A nanobody against a PqqD family protein from Actinomycetaceae

The starting design was a 126-residue nanobody, modelled with all three CDR loops against the target, a PqqD family protein from Actinomycetaceae. Every structure and outcome described here was computed, and none was measured. Residues are numbered sequentially along each chain, not by an antibody scheme.

Target: MFSRKKNTGGVEGLKLSPSVSVIEGEQGTVLFDARRGEYYQVNELGLLIVRALAEGEDFASIVNRIVAAYEVTPQTATEDVTNFLLQVKDLGVVE

Starting nanobody: QVQLVESGGGLVQAGGSLRLSCAASGRTYIINAMGWFRQAQGKEREFVATILLGSGSTYYTNSVKGRFTISRDDATNTVYLQMNSLKPEDTAIYYCAAANLISIDQAGSEAEYLYWGQGTQVTVSS

This is the structural model for those sequences.
């Protein structure tokens, strides 16, 4: 069995940009980037990841939350968290 | 990794109504938008409507505003397209599509939709 020793580089240690706010209301939840003046839509997965980052959780802890919440394998959760973080890093939502 | 299955197409007289359904299965937690595109014979596929799954915000192409309504059932990962006041020019194959959009301004762009159903035929007769 091949053991994975480390996640992809570049997404571990990412934090929510200080310019980004989670705006939660009765009409739904969006991210607002005050620096760019941009609104972003996230689903429940994205919101879970973003809130965990805001609370200072590390990558491994976030993956464990996804495994528990959606009953997926750790490999699948790692891929999905990694893909989300890369996407929002490109947008400047995390850094 | 996401599968989309459309249903509800058929033949209807002009002025009539149909309701299309699209059920999503698989790794549905990675999608953030579900919508409908249509393609009439000999024409390019065009955007019809989409709903953002996080906020519930909806977007429509101009020619269907006021006649079509997109909605969702969160419990079943299903979206619906209620099509009222149908016209012969609404005749097309209707495709369900899904995306993991984060930027709201791309909701009508076909290129952002990664998962597609097989399509369901809607025919509106005079």
């Amino acid at each position: 069995m091949f053991s994975r020793k480390k996640n992809t580089g570049g997404v571990e240690g990412l934090k929510l940009s200080p310019s980004v706010s989670v705006i939660e209301g009765e009409q739904g939840t969006v991210l607002f980037d005050a620096r760019r003046g941009e609104y972003y839509q996230v689903n429940e997965l994205g919101l879970l990841i973003v809130r965990a980052l805001a609370e200072g959780e590390d990558f491994a802890s976030i993956v464990n939350r996804i495994v528990a919440a959606y009953e997926v394998t750790p490999q699948t959760a790692t891929e999905d968290v990694t893909n989300f973080l890369l996407q929002v890093k490109d947008l400047g939502v995390v850094e | 990794q996401v599968q989309l299955v459309e249903s509800g197409g058929g033949l209807v007289q002009a002025g009539g109504s149909l309701r299309l359904s699209c059920a999503a299965s698989g790794r549905t937690y990675i999608i953030n938008a579900m919508g409908w595109f249509r393609q009439a014979q000999g024409k390019e596929r065009e955007f019809v409507a989409t709903i953002l799954l996080g906020s519930g915000s909806t977007y429509y192409t101009n020619s269907v505003k006021g006649r079509f309504t997109i909605s969702r059932d969160d419990a079943t990962n299903t979206v619906y397209l209620q099509m009222n006041s149908l016209k012969p020019e609404d005749t097309a194959i209707y495709y369900c599509a899904a995306a993991n959009l984060i930027s709201i301004d791309q909701a009508g762009s076909e290129a952002e939709y990664l998962y597609w159903g097989q399509g369901t035929q809607v025919t509106v007769s005079s």

In CDR1, Arg27 lay against the target's Thr76 and formed a salt bridge with its Asp80. Tyr29 sat among the target's Leu45, Tyr70 and Val72 and hydrogen-bonded to Asp80, which Ile30 also touched. The backbones of Tyr29 and Ile31 bonded to the target's Asn43, and Asn32 bonded to the backbone of the target loop running from Gln41 to Asn43. From CDR2, Leu52 and Ser55 met the target's Gln41. In CDR3, Ile102 paired its backbone with Gln41 and rested on the target's Tyr40, Phe84, Gln87 and Leu91, while Ile104 covered Tyr39 and Gln41.

Each mutant was made from, and compared with, the best design so far, here called the template. All swaps were in the nanobody.

1. Tyr29Phe weakened predicted binding, and the mutant could not be placed reliably on the target. Phenylalanine keeps the ring that lay among the target's Leu45, Tyr70 and Val72 but lacks the hydroxyl that reached Asp80. That hydrogen bond therefore seemed to contribute something the ring could not supply.

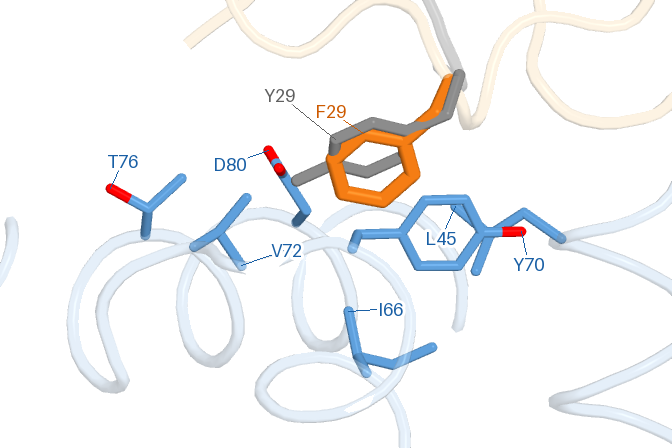
Tyr29Phe beside the target's Leu45, Tyr70, Val72 and Asp80, with the old side chain gray, the new one orange and target residues blue. Here and below, any dashes link polar atoms that lie close in one sampled model; the text follows the consensus of the predictions, so the two can differ.

2. Asn32Leu scored below the template, with no dependable docking. The asparagine had hydrogen-bonded to the backbone of the target's Gln41 and Asn43. Leucine is similar in size but has no polar group, so it probably left that stretch of backbone without a partner.

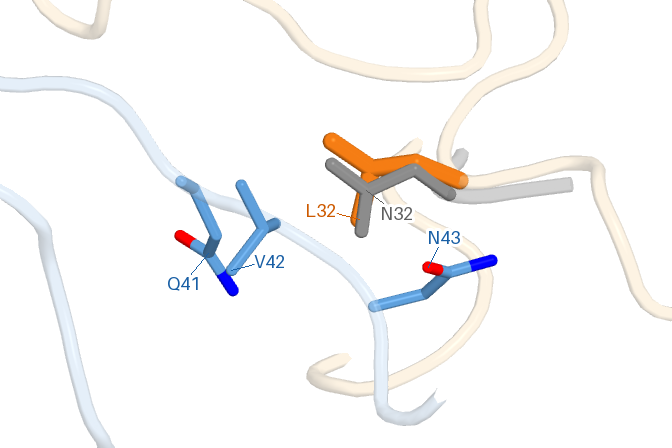
Asn32Leu and the target's Gln41, Val42 and Asn43.

3. Arg27Ala/Gly54His ranked worse and gave no trustworthy complex. Alanine removed the salt bridge to the target's Asp80, while histidine added bulk in CDR2 where glycine had only skimmed the target, including Gln41 through Asn43. Either swap could have been responsible.

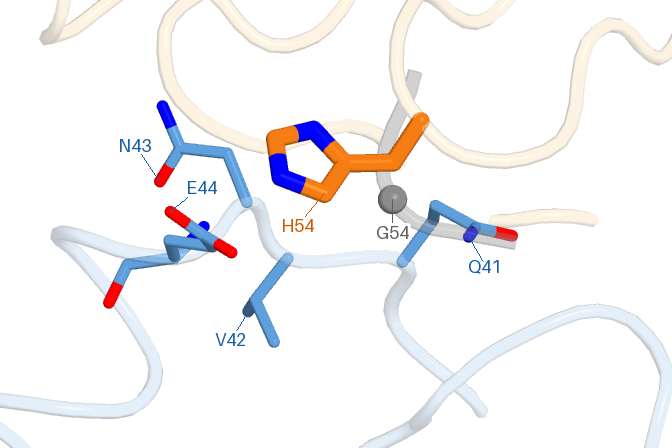
Gly54His near the target's Gln41, Val42, Asn43 and Glu44.

4. Leu114Asp left predicted binding about the same. This CDR3 leucine had no consistent contact, and the aspartate merely grazed the target's Gln87. Elsewhere, contacts shifted: Ser55 traded its bond to the target's Gln41 for contact with Gln27, and Ile102 came away from Tyr40 and Phe84 as Ser103 met Tyr40. With no net gain, the starting design remained the template.

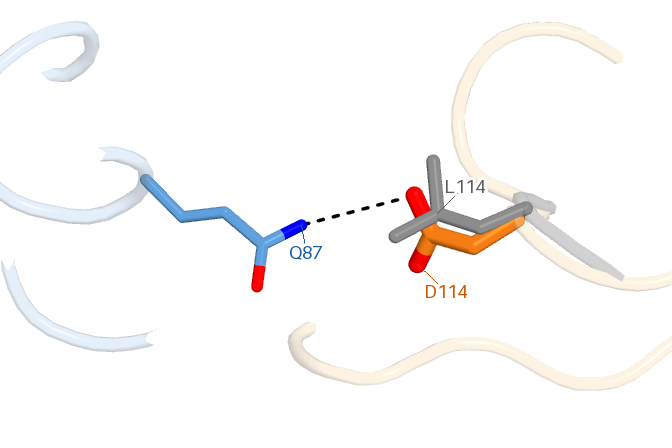
Leu114Asp and the target's Gln87, with the old binder laid onto the new pose.

5. With Tyr29Asn/Asn100Ile, predicted binding was far weaker and the placement uncertain. Asparagine at 29 can hydrogen-bond, but it is probably too short to fill the space among the target's Leu45, Tyr70 and Val72 and still reach Asp80. Asn100, in CDR3, had only brushed the target's Gln87, and its share of the loss could not be separated out.

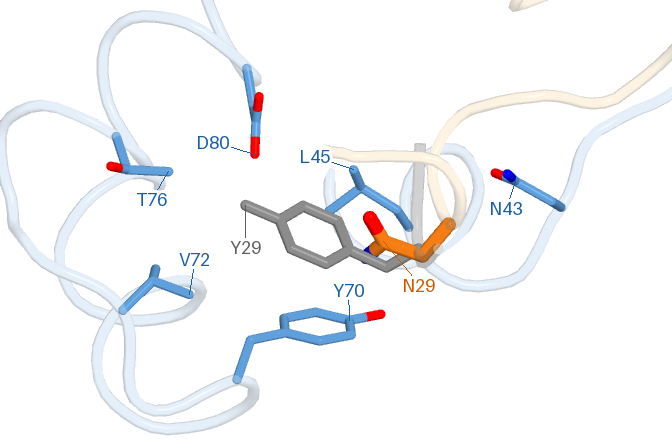
Tyr29Asn among the target's Asn43, Leu45, Tyr70, Val72 and Asp80.

6. Ile104Leu/Leu114Asp ranked far better, and both swaps were carried into the new template. Leu104 stayed against the target's Gln41 but gave up Tyr39, and Asp114 made no lasting contact. CDR1 rearranged its bonds: the Tyr29 backbone paired with that of the target's Leu45, Ile30 took over the bond to Asn43 from Tyr29 and Ile31, and Asn32 lost its bond to Gln41. Ser55 met the target's Gln27. Since Leu114Asp alone had been neutral, the gain pointed to Leu104, at least in the company of Asp114. Moving the side-chain branch one carbon outward may have let the loops settle better.

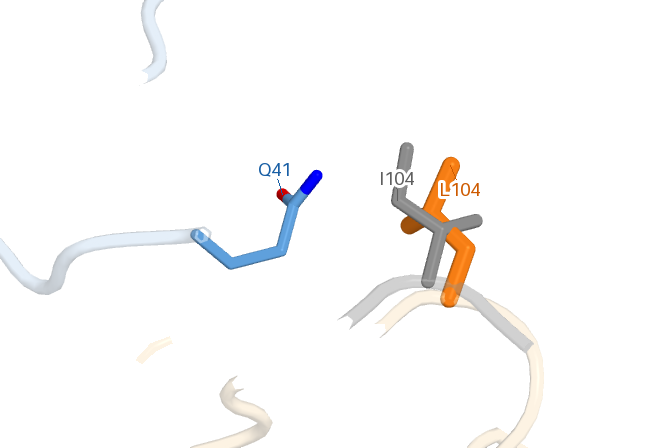
Ile104Leu and the target's Gln41, with the old binder laid onto the new pose.

7. Tyr29His/Leu52Gly scored far below the new template and found no convincing position. Histidine is smaller and more polar than tyrosine, and probably could not both cover the target's hydrophobic patch and reach Asp80. Leu52 by now made only slight contact with the target's Gln41, though glycine there may also have loosened CDR2.

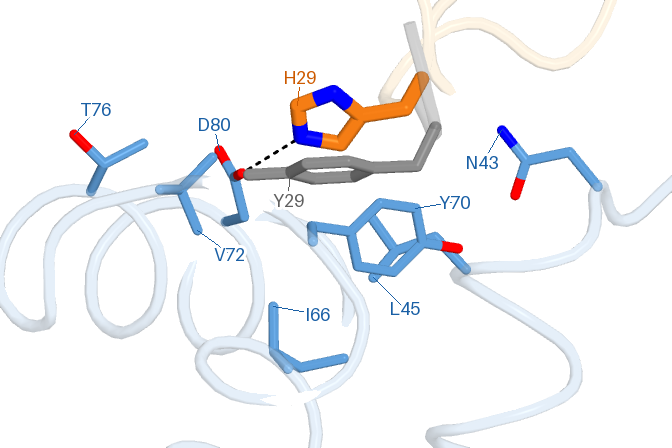
Tyr29His with the target's Leu45, Tyr70, Val72 and Asp80.

8. Tyr29Trp made predicted binding much weaker. The indole still lay against the target's Leu45, Tyr70 and Val72, but contact with Asp80 was gone, and the backbone bonded to Asn43 in place of Leu45. As with phenylalanine, an aromatic ring without the tyrosine hydroxyl appeared insufficient.

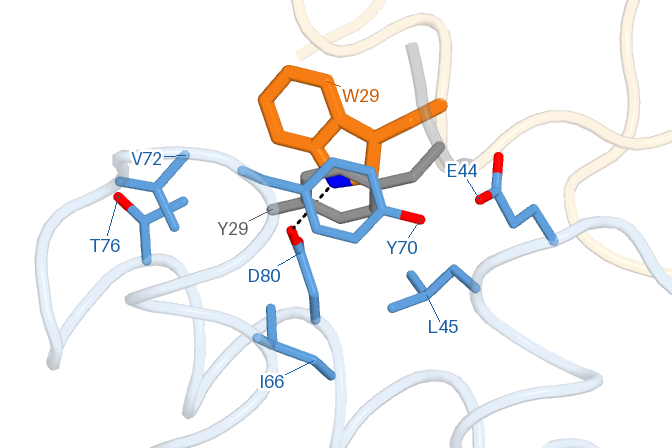
Tyr29Trp with the target's Leu45, Tyr70, Val72 and Asp80.

9. Leu52Tyr ranked far worse. Tyrosine pressed against the target's Gln41 more fully than leucine had, and Ser55 gained a hydrogen bond to Gln41 while leaving Gln27. These contacts do not readily explain so large a loss, but more contact with Gln41 evidently did not ensure a better design.

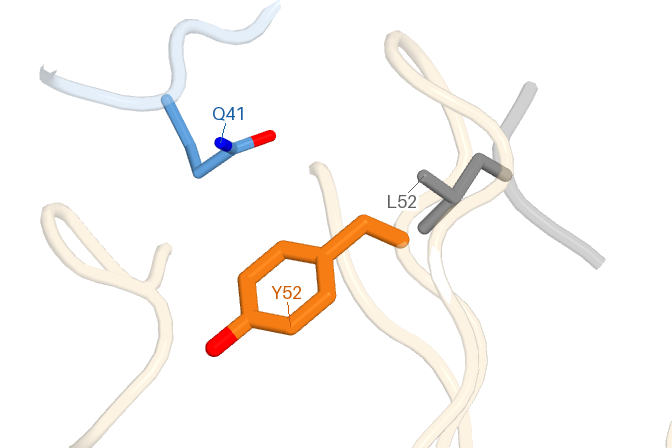
Leu52Tyr beside the target's Gln41.

10. For Asn32Arg, predicted binding was far weaker, and no reliable complex emerged. The asparagine had fitted closely against the target's Val42 and Asn43. Arginine offers hydrogen-bond donors, but on a long, charged side chain that was probably hard to accommodate there. Together with the leucine result, this suggested a need for something both compact and polar.

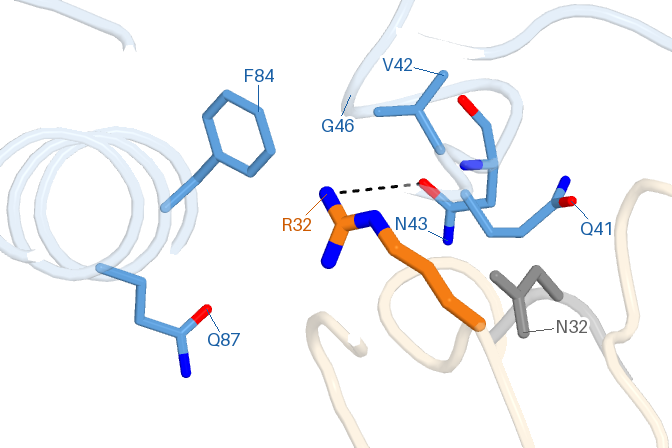
Asn32Arg with the target's Gln41, Val42, Asn43, Phe84 and Gln87.

11. Ile30Leu scored above the template and was kept, joining Leu104 and Asp114. Both the old and the new residue bonded to the target's Asn43 through the backbone, so the contacts at this position do not account for the gain. Leucine, unbranched at its beta carbon, may simply have suited the CDR1 conformation better.

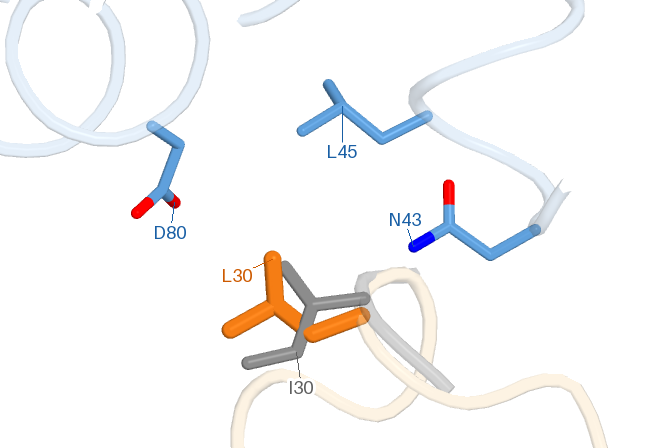
Ile30Leu near the target's Asn43, Leu45 and Asp80.

12. Tyr29Asp/Ser55Leu ranked far worse than the updated template, and its docking was unresolved. Aspartate removed the ring and brought a negative charge close to the target's Asp80, an unfavorable pairing. Leucine replaced the small serine that had rested against the target's Gln27. Earlier results made position 29 the likelier cause, but Ser55Leu was not tested alone.

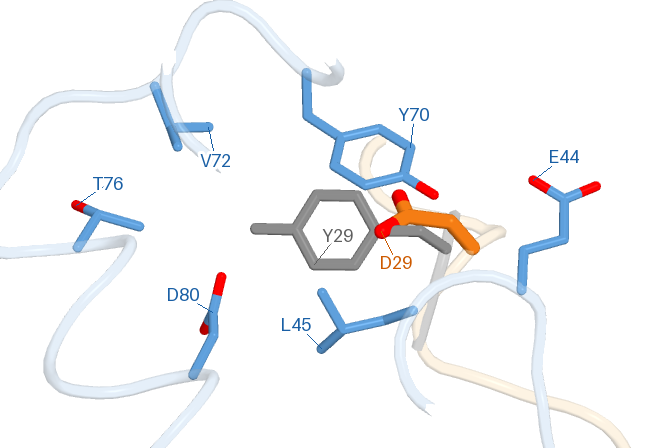
Tyr29Asp among the target's Glu44, Leu45, Tyr70, Val72 and Asp80.

13. Leu104Tyr weakened predicted binding greatly. Tyrosine lay against the target's Gln41 just as leucine had, so a lost contact was not the explanation. Given that leucine had also outdone isoleucine, this position seemed sensitive to the exact shape of the side chain.

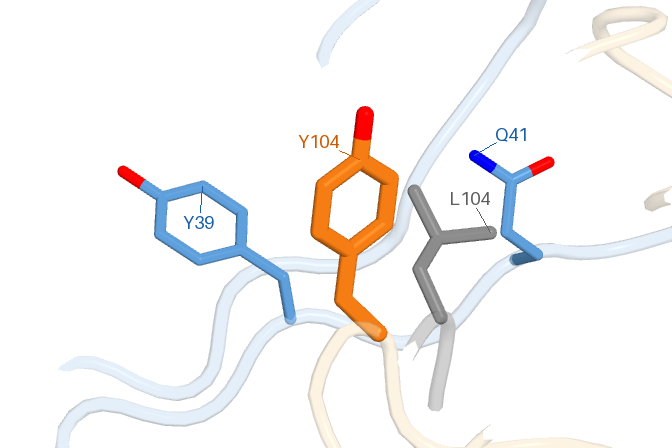
Leu104Tyr with the target's Tyr39 and Gln41.

14. Tyr29Phe/Ile102Ala scored far below the template, without a credible binding mode. The first swap again removed the hydroxyl directed at the target's Asp80. The second cut away most of the side chain that lay on the target's Tyr40 and Gln87, although alanine could in principle keep the backbone bond to Gln41. Because Tyr29Phe had been harmful by itself, the cost of Ile102Ala remained unknown.

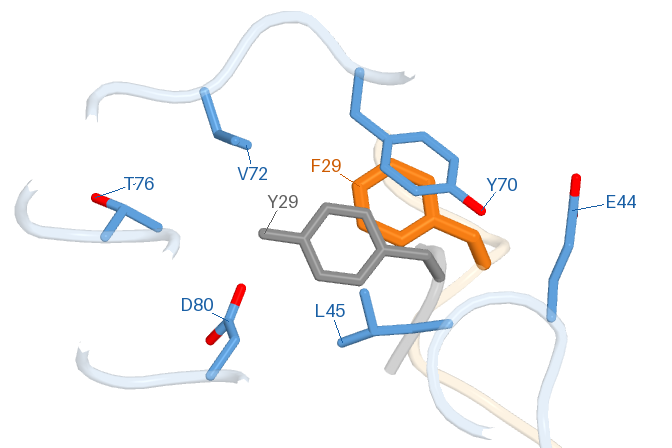
Tyr29Phe, from the mutant also carrying Ile102Ala, with the target's Leu45, Tyr70, Val72 and Asp80.

15. Predicted binding was much weaker for Tyr29Phe/Leu104Ile, which could not be docked with confidence. The mutant lost the tyrosine's bond to the target's Asp80 and restored the original isoleucine beside Gln41. Earlier comparisons had disfavored both residues, so both may have contributed.

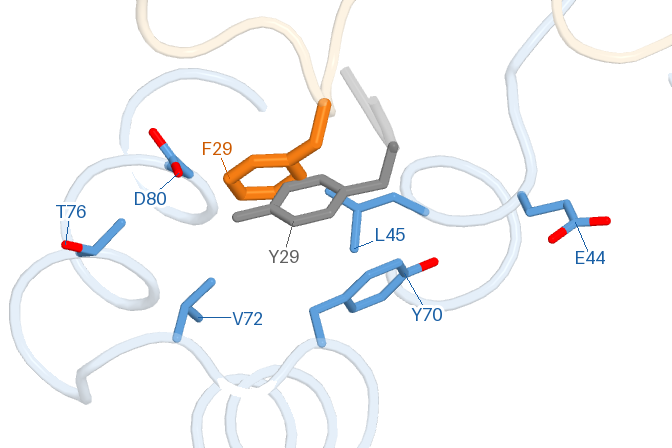
Tyr29Phe, from the mutant also carrying Leu104Ile, with the target's Leu45, Tyr70, Val72 and Asp80.

16. Arg27Tyr ranked far worse. The ring made contact with the target's Val72, Thr76 and Asp80, but it could not replace the salt bridge to Asp80. This single swap suggested that the positive charge mattered more than the surface covered, consistent with the earlier double mutant containing Ala27.

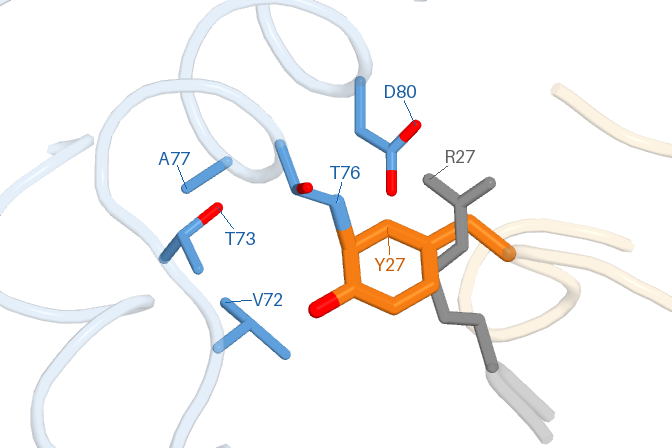
Arg27Tyr with the target's Val72, Thr76 and Asp80.

17. Asn32Phe/Asn100His scored well below the template, by a large margin, and had no settled position on the target. In the template, Asn32 hydrogen-bonded to the backbone of the target's Val42, and Asn100 to its Asn43. Phenylalanine cannot make the first bond, and histidine would alter the geometry of the second. The loss fitted the other results at 32, but the two effects were not separated.

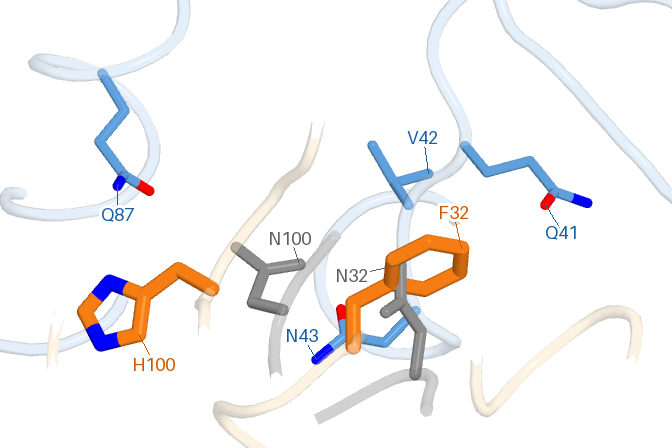
Asn32Phe/Asn100His with the target's Gln41, Val42, Asn43 and Gln87.

18. Leu52Pro gave far weaker predicted binding. Proline sat more firmly against the target's Gln41, and Arg27 gained a salt bridge to Glu79. However, the backbones of Tyr29 and Ile31 returned to the target's Asn43, as in the starting design, while the bonds from Tyr29 to Leu45, Asn32 to Val42 and Asn100 to Asn43 disappeared. As with tyrosine, closer contact at 52 came with shifts elsewhere, hinting that leucine helped preserve the seating of the loops.

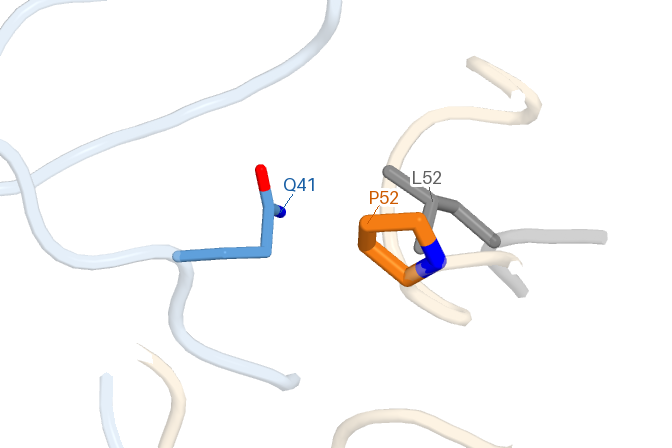
Leu52Pro beside the target's Gln41.

19. Tyr29Trp, now on the template containing Leu30, again ranked far worse. This time the complex could not be modelled reliably. Tryptophan presumably still failed to reproduce the tyrosine's combination of a fitting ring and a hydroxyl aimed at the target's Asp80.

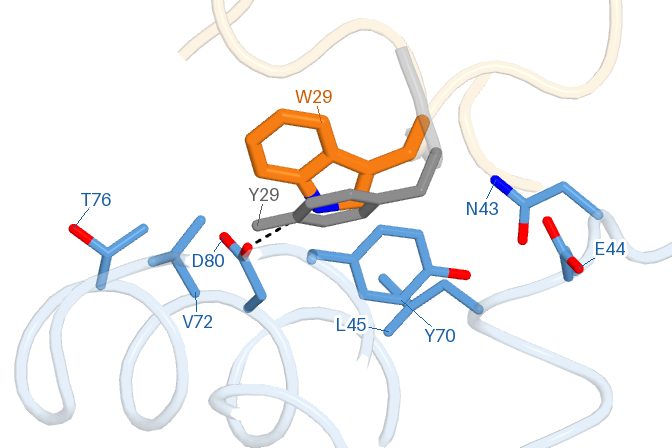
Tyr29Trp with the target's Asn43, Leu45, Tyr70, Val72 and Asp80.

The best design overall was Ile30Leu/Ile104Leu/Leu114Asp. It ranked far better than the start, and its interface was predicted with confidence.

Final nanobody: QVQLVESGGGLVQAGGSLRLSCAASGRTYLINAMGWFRQAQGKEREFVATILLGSGSTYYTNSVKGRFTISRDDATNTVYLQMNSLKPEDTAIYYCAAANLISLDQAGSEAEYDYWGQGTQVTVSS

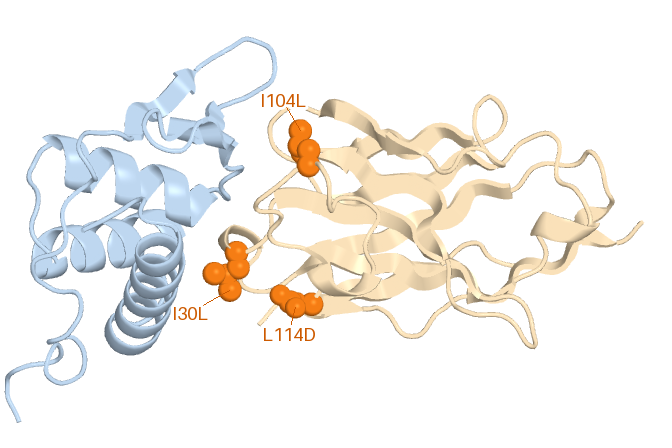
The whole final complex, with the target pale blue, the binder pale orange and the side chains that differ from the start as orange spheres.

For this target, the predictions favor a binder that engages Asp80 with both a charge and a hydroxyl. Arginine at binder position 27 supplies the salt bridge. Tyrosine at 29 supplies the hydrogen bond while its ring sits among the target's Leu45, Tyr70 and Val72, and every mutant that replaced it ranked worse. Along the target's Gln41 to Asn43 loop, they favor a compact polar residue, asparagine, at 32, supported by backbone bonds from binder positions 30 and 102. Asn100, Ser55 and the Ile102 side chain also belong to the modelled interface, though none was tested alone.

Leucine is favored over isoleucine at 30, and over both isoleucine and tyrosine at 104, against the target's Gln41. Position 114 lies at the margin and accepted either leucine or aspartate. The predictions argue against losing the charge at 27, putting hydrophobic or bulky side chains at 32, and replacing Leu52 with tyrosine or proline, even though both made fuller contact with the target.